# Nanobody variants against ribosomal protein bS6c

The target was small ribosomal subunit protein bS6c from Eustigmatophyceae.

Target sequence: MKNSLSRYESLLIFSSDYSPKQLRFLGYYYAKTLREWGASKIHVRYRGKRSLSYNIKGAKIGDYIELRFNLLPSNLSLYQSLIKLDNHALRSFTRKKTTNIKFVSL

Starting nanobody, numbered sequentially along the chain: QVQLQESGGGLVQAGGSLRLSCTTSGFTSSIFFLSWFRQAPGEEREFVGRILVESGKTRYADSVKGRFTISRDNAKNTFYLQMNSLKTEDTAVYYCAALLYYTPKTYWGQGTQVTVSS

Backbone model:
Amino acid sequence: MKNSLSRYESLLIFSSDYSPKQLRFLGYYYAKTLREWGASKIHVRYRGKRSLSYNIKGAKIGDYIELRFNLLPSNLSLYQSLIKLDNHALRSFTRKKTTNIKFVSL
Amino acid sequence: QVQLQESGGGLVQAGGSLRLSCTTSGFTSSIFFLSWFRQAPGEEREFVGRILVESGKTRYADSVKGRFTISRDNAKNTFYLQMNSLKTEDTAVYYCAALLYYTPKTYWGQGTQVTVSS
Repeated sequence: MKNSLSRYESLLIFSSDYSPKQLRFLGYYYAKTLREWGASKIHVRYRGKRSLSYNIKGAKIGDYIELRFNLLPSNLSLYQSLIKLDNHALRSFTRKKTTNIKFVSL
Repeated sequence: QVQLQESGGGLVQAGGSLRLSCTTSGFTSSIFFLSWFRQAPGEEREFVGRILVESGKTRYADSVKGRFTISRDNAKNTFYLQMNSLKTEDTAVYYCAALLYYTPKTYWGQGTQVTVSS
């Protein structure tokens, strides 16, 4: 049974309803929750406003927050369930990070 | 203690209207947003809508958009969910939930039953 942490990247896309201060709080909220579930090396990056390639729930512009963290794979479903239940983000994408990004097909 | 209490649930005919209330008390900091969720028997809890308290901006699930409206009273301690054009698939226990600034924890009410009959 494997107990080692895995590295994840999670991209959250928010509607334009949120101020920069509120987006920073949302990043903190998710980071703190991840920490409570045993995550480490948590980095939050605020990517700013970006045009969406298509409408998501009626929005054409979204604010992007990227989280990177180490977490037990068994706890990732808790994080994904929280994002789904909270529904603060229009969209979320989470993937396991590899060590050879140049050779990995996404 | 932070408390949220839903009320106003009940039995209503399809096509009818109902207004739910969420009374808030015991807050140690400002509310960032207040959300409404619902859960039908045997199903996962589903997002209904939320209001950003400071700006008043709202967002709704596609299934209720145009039929449901979130608002608050002048005293700012009660939030409402106005539900119009109700359908039988709106039958569920409805919950309010609040996220407070600087206390990154979501607080949940106990729920109120809404039953829409055909």

All structures and effects of substitutions were predicted by computer, not measured.

## CDR1 and CDR3 around the target helix

In the first round, S30D in the nanobody's CDR1 left the modelled interface essentially unchanged. Neither serine nor aspartate made steady contact with the target, which probably explains why the added charge mattered little. The starting design remained the current lead.

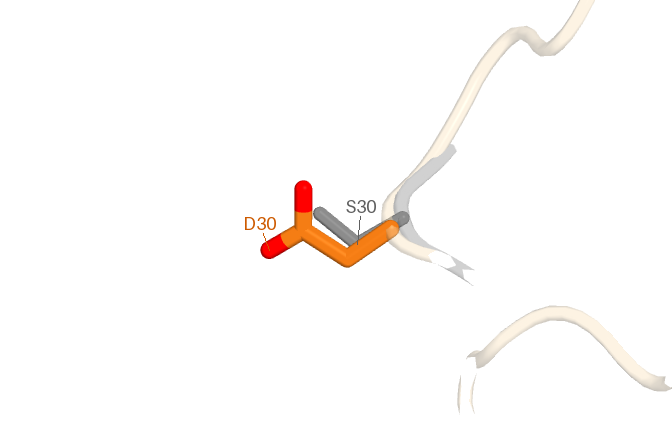
Close-up of S30D, with the old side chain gray and the new one orange; target residues, blue in other close-ups, are too distant to appear. Throughout, dashed lines are the polar contacts of just the one model drawn; only those that persist from model to model count as bonds in the text.

With L99S in CDR3, the modelled interface deteriorated. Leucine had rested against the target's helical residues F25 and Y29, whereas the serine variant could not be placed with confidence. A small hydroxyl group was presumably a poor replacement for hydrocarbon beside aromatic rings, and L99 stayed.

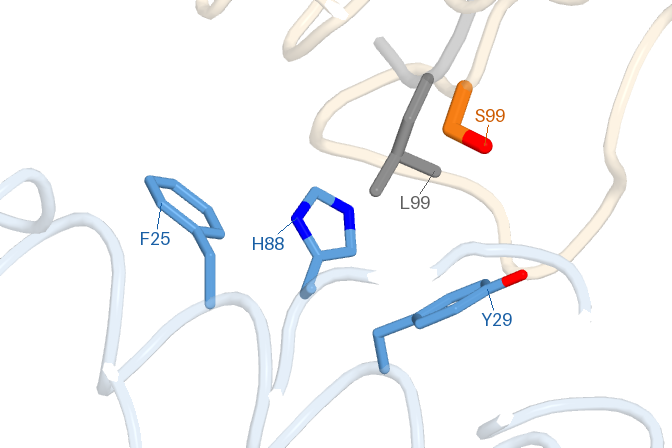
L99S beside target residues F25, Y29 and H88.

P104A, also in CDR3, improved the modelled interface and entered the current lead. Proline had lain against target Y28, Y29 and K32; alanine kept Y28 and K32 and met F25 in place of Y29. Removing the rigid proline ring may have let the loop settle more comfortably on the helix.

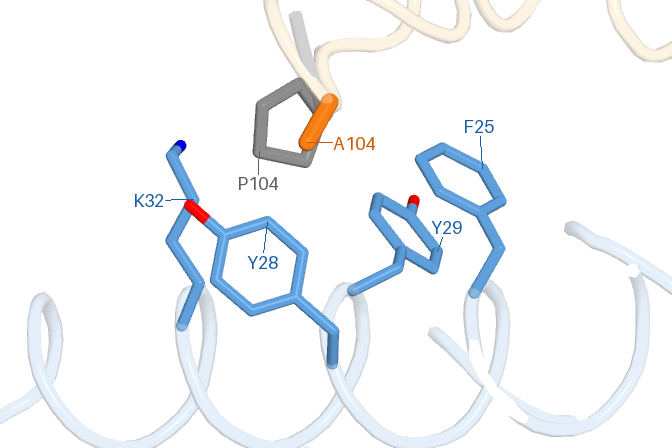
P104A with target residues F25, Y28, Y29 and K32.

The neighbouring substitution T103S made the modelled interface deteriorate and was dropped. Threonine had only grazed target K32, and serine brushed F25, Y28 and Y29 instead. Meanwhile, the nanobody's A104 lost its packing against target F25 and Y28, suggesting that the branched threonine helped position its neighbour.

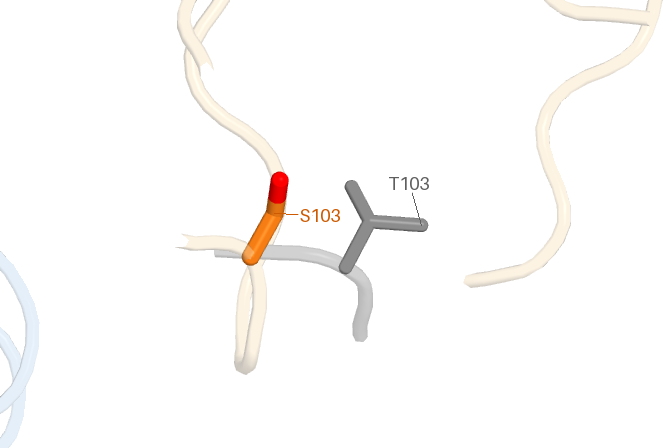
T103S, with no target residue near enough to be drawn.

Back in CDR1, F32Y made no appreciable difference to the modelled interface. Phenylalanine had contacted target Y18, Q22, F25 and L26, of which tyrosine kept only F25, but the nanobody's F33 picked up Y18, Q22 and F25. That may have offset the losses, which included the salt bridge from nanobody R50 to target D17 and the contact of nanobody W108 with target L85. The current lead kept F32.

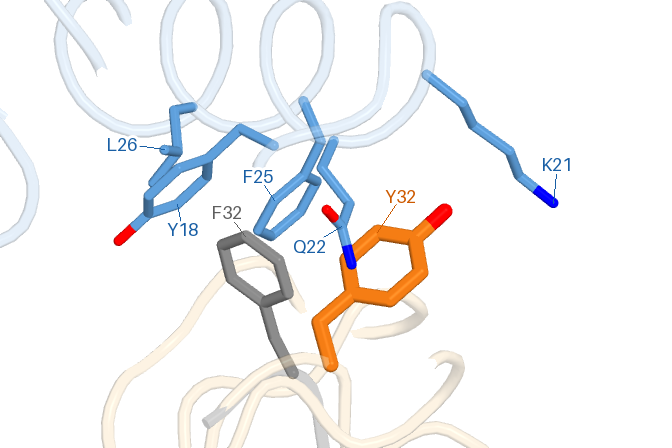
F32Y among target residues Y18, K21, Q22, F25 and L26.

The modelled interface deteriorated when Y101L was made in CDR3. Tyrosine had both leaned on target F25 and hydrogen-bonded to target Q22. Leucine preserved the nonpolar contact but has no side-chain group for hydrogen bonding, a likely reason for the decline. Y101 was retained.

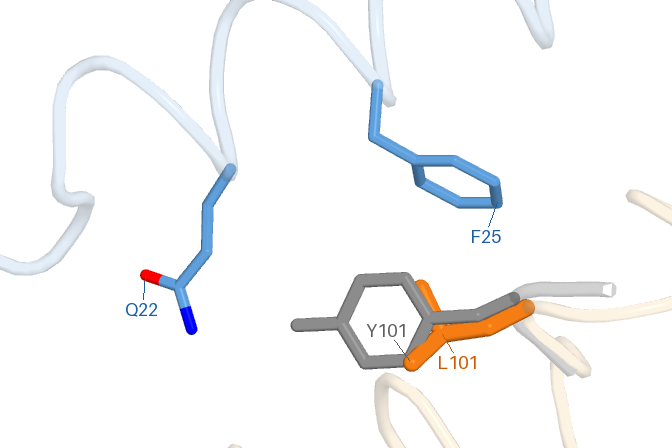
Y101L next to target residues Q22 and F25.

A104W also caused the modelled interface to deteriorate, so alanine stayed. Tryptophan kept the contacts with target F25, Y28 and K32 and added Y29, but the salt bridge between nanobody framework residue E44 and target K84 disappeared. The bulky ring may have shifted the whole nanobody, gaining a local contact at a cost elsewhere.

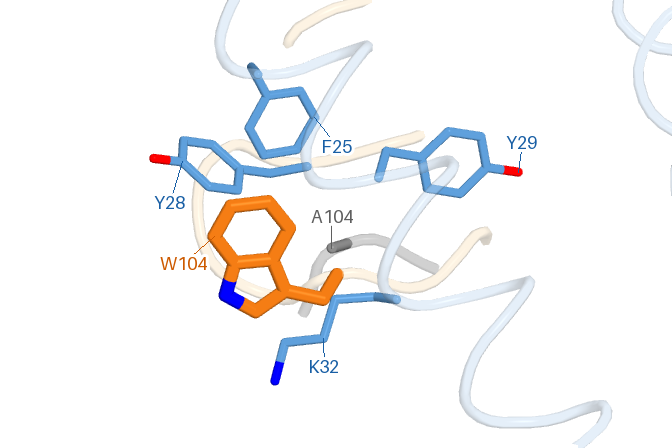
A104W with target residues F25, Y28, Y29 and K32.

After L100D, the modelled interface held steady, and the substitution was not carried forward. Both side chains only skimmed target F25, so this CDR3 position seemed to contribute little directly. Elsewhere, nanobody R59 gained a hydrogen bond to the backbone of target H88, while nanobody E44 lost its salt bridge to target K84.

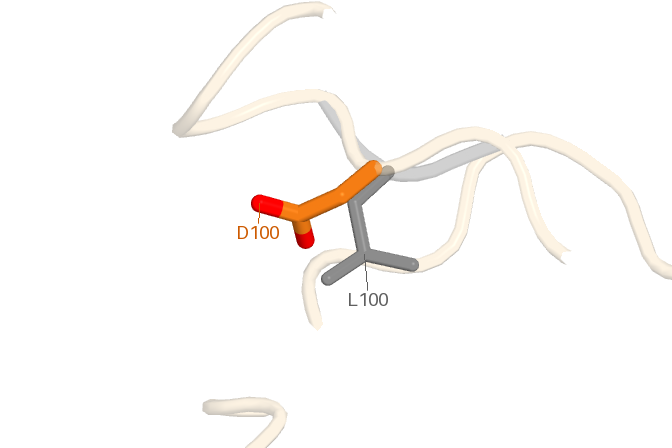
L100D, with no target residue within drawing distance.

K105Q likewise left the modelled interface much as it was. Lysine and glutamine each made only glancing contact with target K32, so any repulsion between the two lysines was probably minor. The current lead still differed from the start by P104A alone.

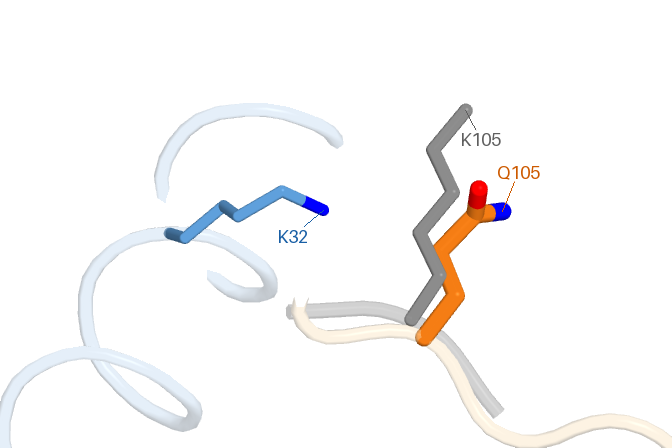
K105Q near target residue K32.

## CDR2 and the region around target D17 and Y18

The modelled interface improved with L52I, which joined P104A in the current lead. Both isomers sat against target D17 and Y18, and the new contacts arose elsewhere: nanobody F37 with target D86, nanobody R59 with target L90, and nanobody L99 with target H88. Isoleucine branches closer to the backbone, and that small change of shape may have adjusted how the nanobody was seated.

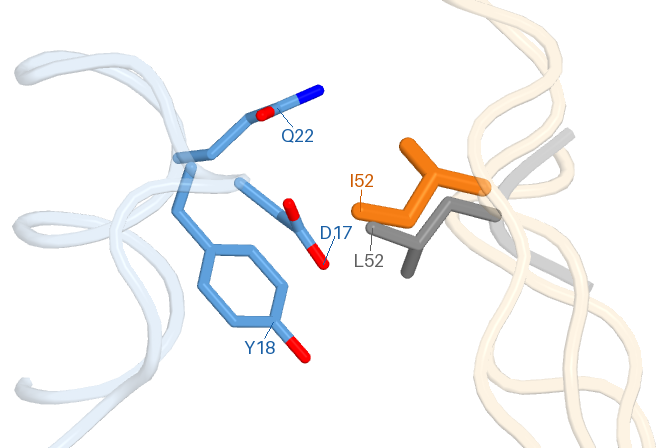
L52I beside target residues D17, Y18 and Q22.

In the next round, E54L led to a deterioration of the modelled interface and was set aside. Glutamate had hydrogen-bonded to target Q22, which leucine scarcely reached. The contacts just gained by nanobody F37, R59 and L99 also vanished, suggesting that this polar link helped hold the wider arrangement.

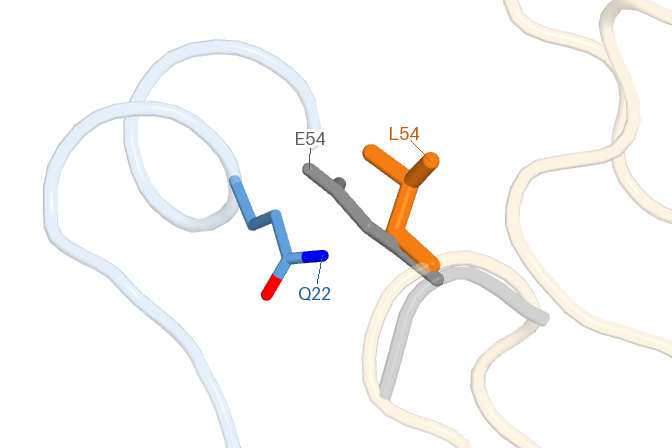
E54L next to target residue Q22.

R59Q had little net effect on the modelled interface. Arginine had hydrogen-bonded to target N87 and rested on L90, whereas glutamine bonded to target S15, D17 and Y18. Nanobody R50 switched the opposite way, leaving target D17 and Y18 for the backbone of D86 and N87, and nanobody L99 lost touch with target H88. The exchanges apparently balanced, and the current lead kept R59.

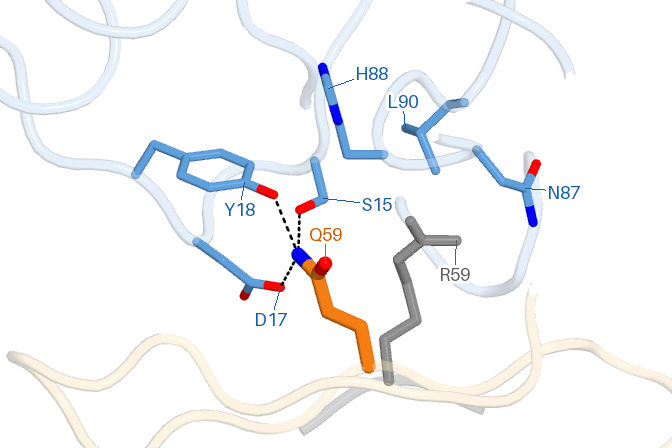
R59Q among target residues S15, D17, Y18, N87, H88 and L90.

## The target's loops and adjoining helix

F33I in CDR1 improved the modelled interface greatly and was added to the current lead. Phenylalanine had contacted target H88, while isoleucine reached both H88 and Y18, linking two target loops. Nanobody R50 lost its hydrogen bond to target Y18, but a closer fit of the compact, branched side chain plausibly outweighed that loss.

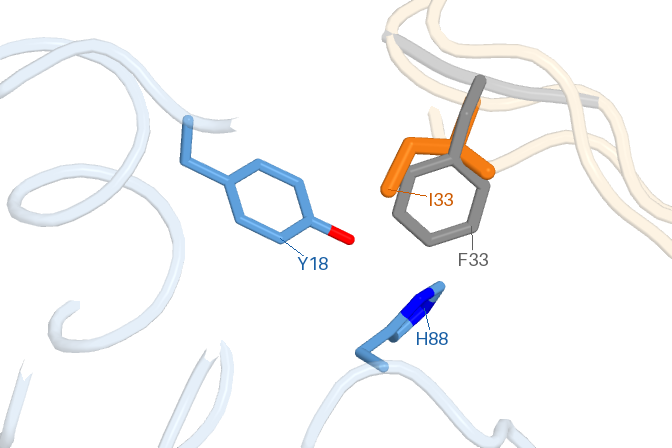
F33I with target residues Y18 and H88.

With A104V in CDR3, the modelled interface stayed about level, and alanine was kept. Valine preserved the contacts with target F25, Y28 and K32 and added Y29. Tryptophan had reached the same residues and done worse than alanine, so modest size seemed to matter more here than extra contact.

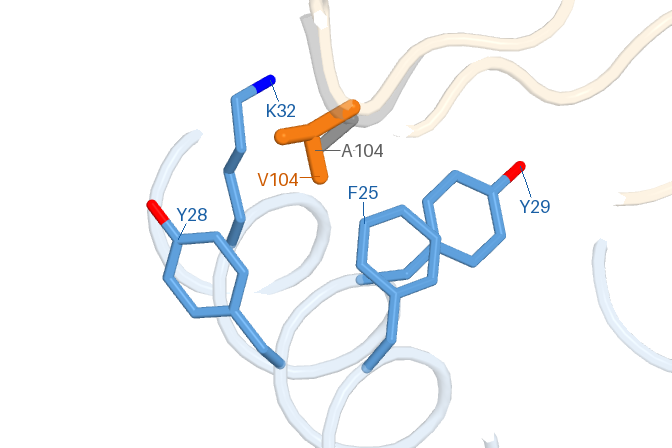
A104V with target residues F25, Y28, Y29 and K32.

The modelled interface deteriorated sharply with I33Y, leaving I33 in place. Tyrosine still met target H88 and gained a hydrogen bond to D86, but lost the contact with Y18. Both aromatic residues tried here fared far worse than isoleucine, which suggests that the space suited a smaller aliphatic group and that a hydrogen bond could not make up for poor shape.

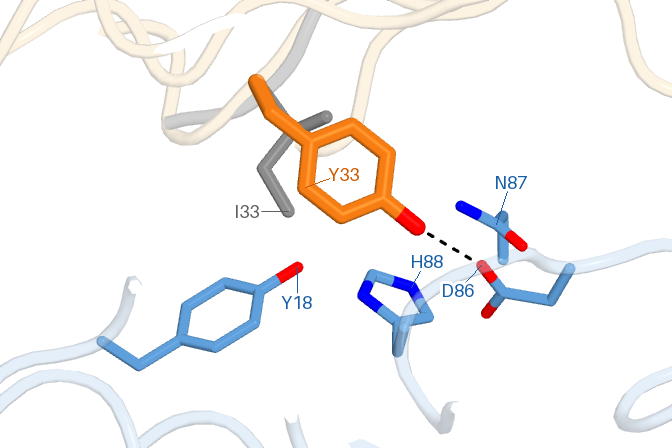
I33Y among target residues Y18, D86, N87 and H88.

I52R in CDR2 brought a severe deterioration of the modelled interface and was discarded. Isoleucine had nestled against target D17 and Y18, whereas the arginine variant had no reliable predicted placement. Although a positive charge might look attractive beside D17, the long, charged side chain may not have fitted where leucine and isoleucine did.

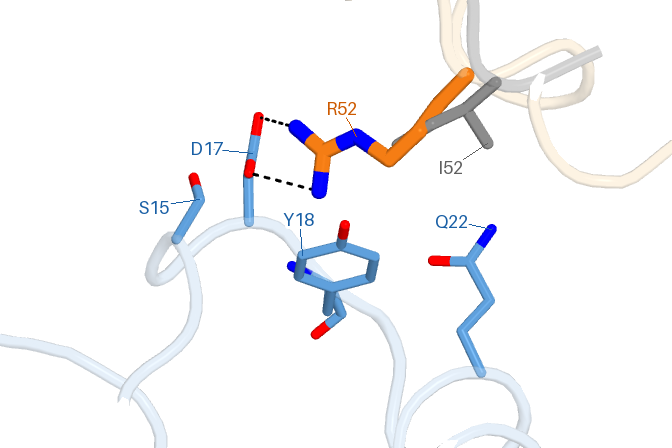
I52R near target residues S15, D17, Y18 and Q22.

## The whole interface

The best design of the series carried F33I/L52I/P104A. Its modelled interface was greatly improved over the start and was predicted with confidence.

Final sequence: QVQLQESGGGLVQAGGSLRLSCTTSGFTSSIFILSWFRQAPGEEREFVGRIIVESGKTRYADSVKGRFTISRDNAKNTFYLQMNSLKTEDTAVYYCAALLYYTAKTYWGQGTQVTVSS

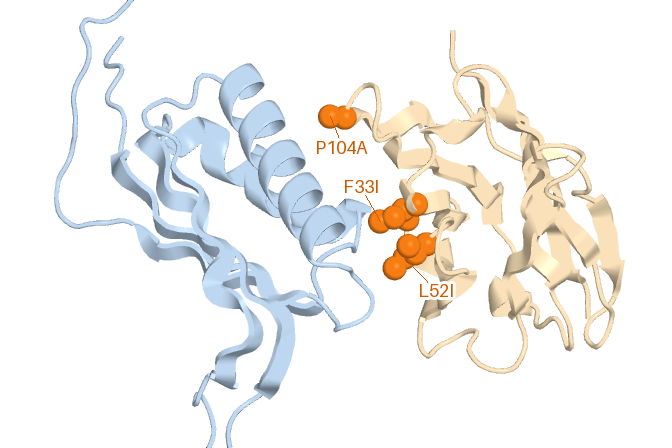
The final complex, with the target pale blue, the nanobody pale orange and the side chains that differ from the start as orange spheres.

Against the target's loops, the predictions favored compact, branched hydrophobic side chains: isoleucine at nanobody position 33, spanning target Y18 and H88, and at position 52, against target D17 and Y18. Along the target helix, they favored leucine at nanobody position 99, tyrosine at 101 and a small residue, alanine or valine, at 104, with threonine at 103 apparently supporting the loop. Target Q22 was best served by hydrogen-bonding partners, here nanobody E54 and Y101.

The final model also placed nanobody F32 against target Y18 and the helix, and framework residues F37, R45 and F47 along target L85 to N87. Salt bridges joined nanobody R50 to target D17 and nanobody E44 to target K84, although neither R50 nor the framework was varied. The substitutions tried at nanobody positions 30, 32, 59, 100 and 105 made little difference.

Above all, the predictions argued against an aromatic ring at nanobody position 33 and arginine at 52. They also disfavored proline or tryptophan at 104, serine at 99 or 103, and leucine in place of either hydrogen-bonding partner of target Q22.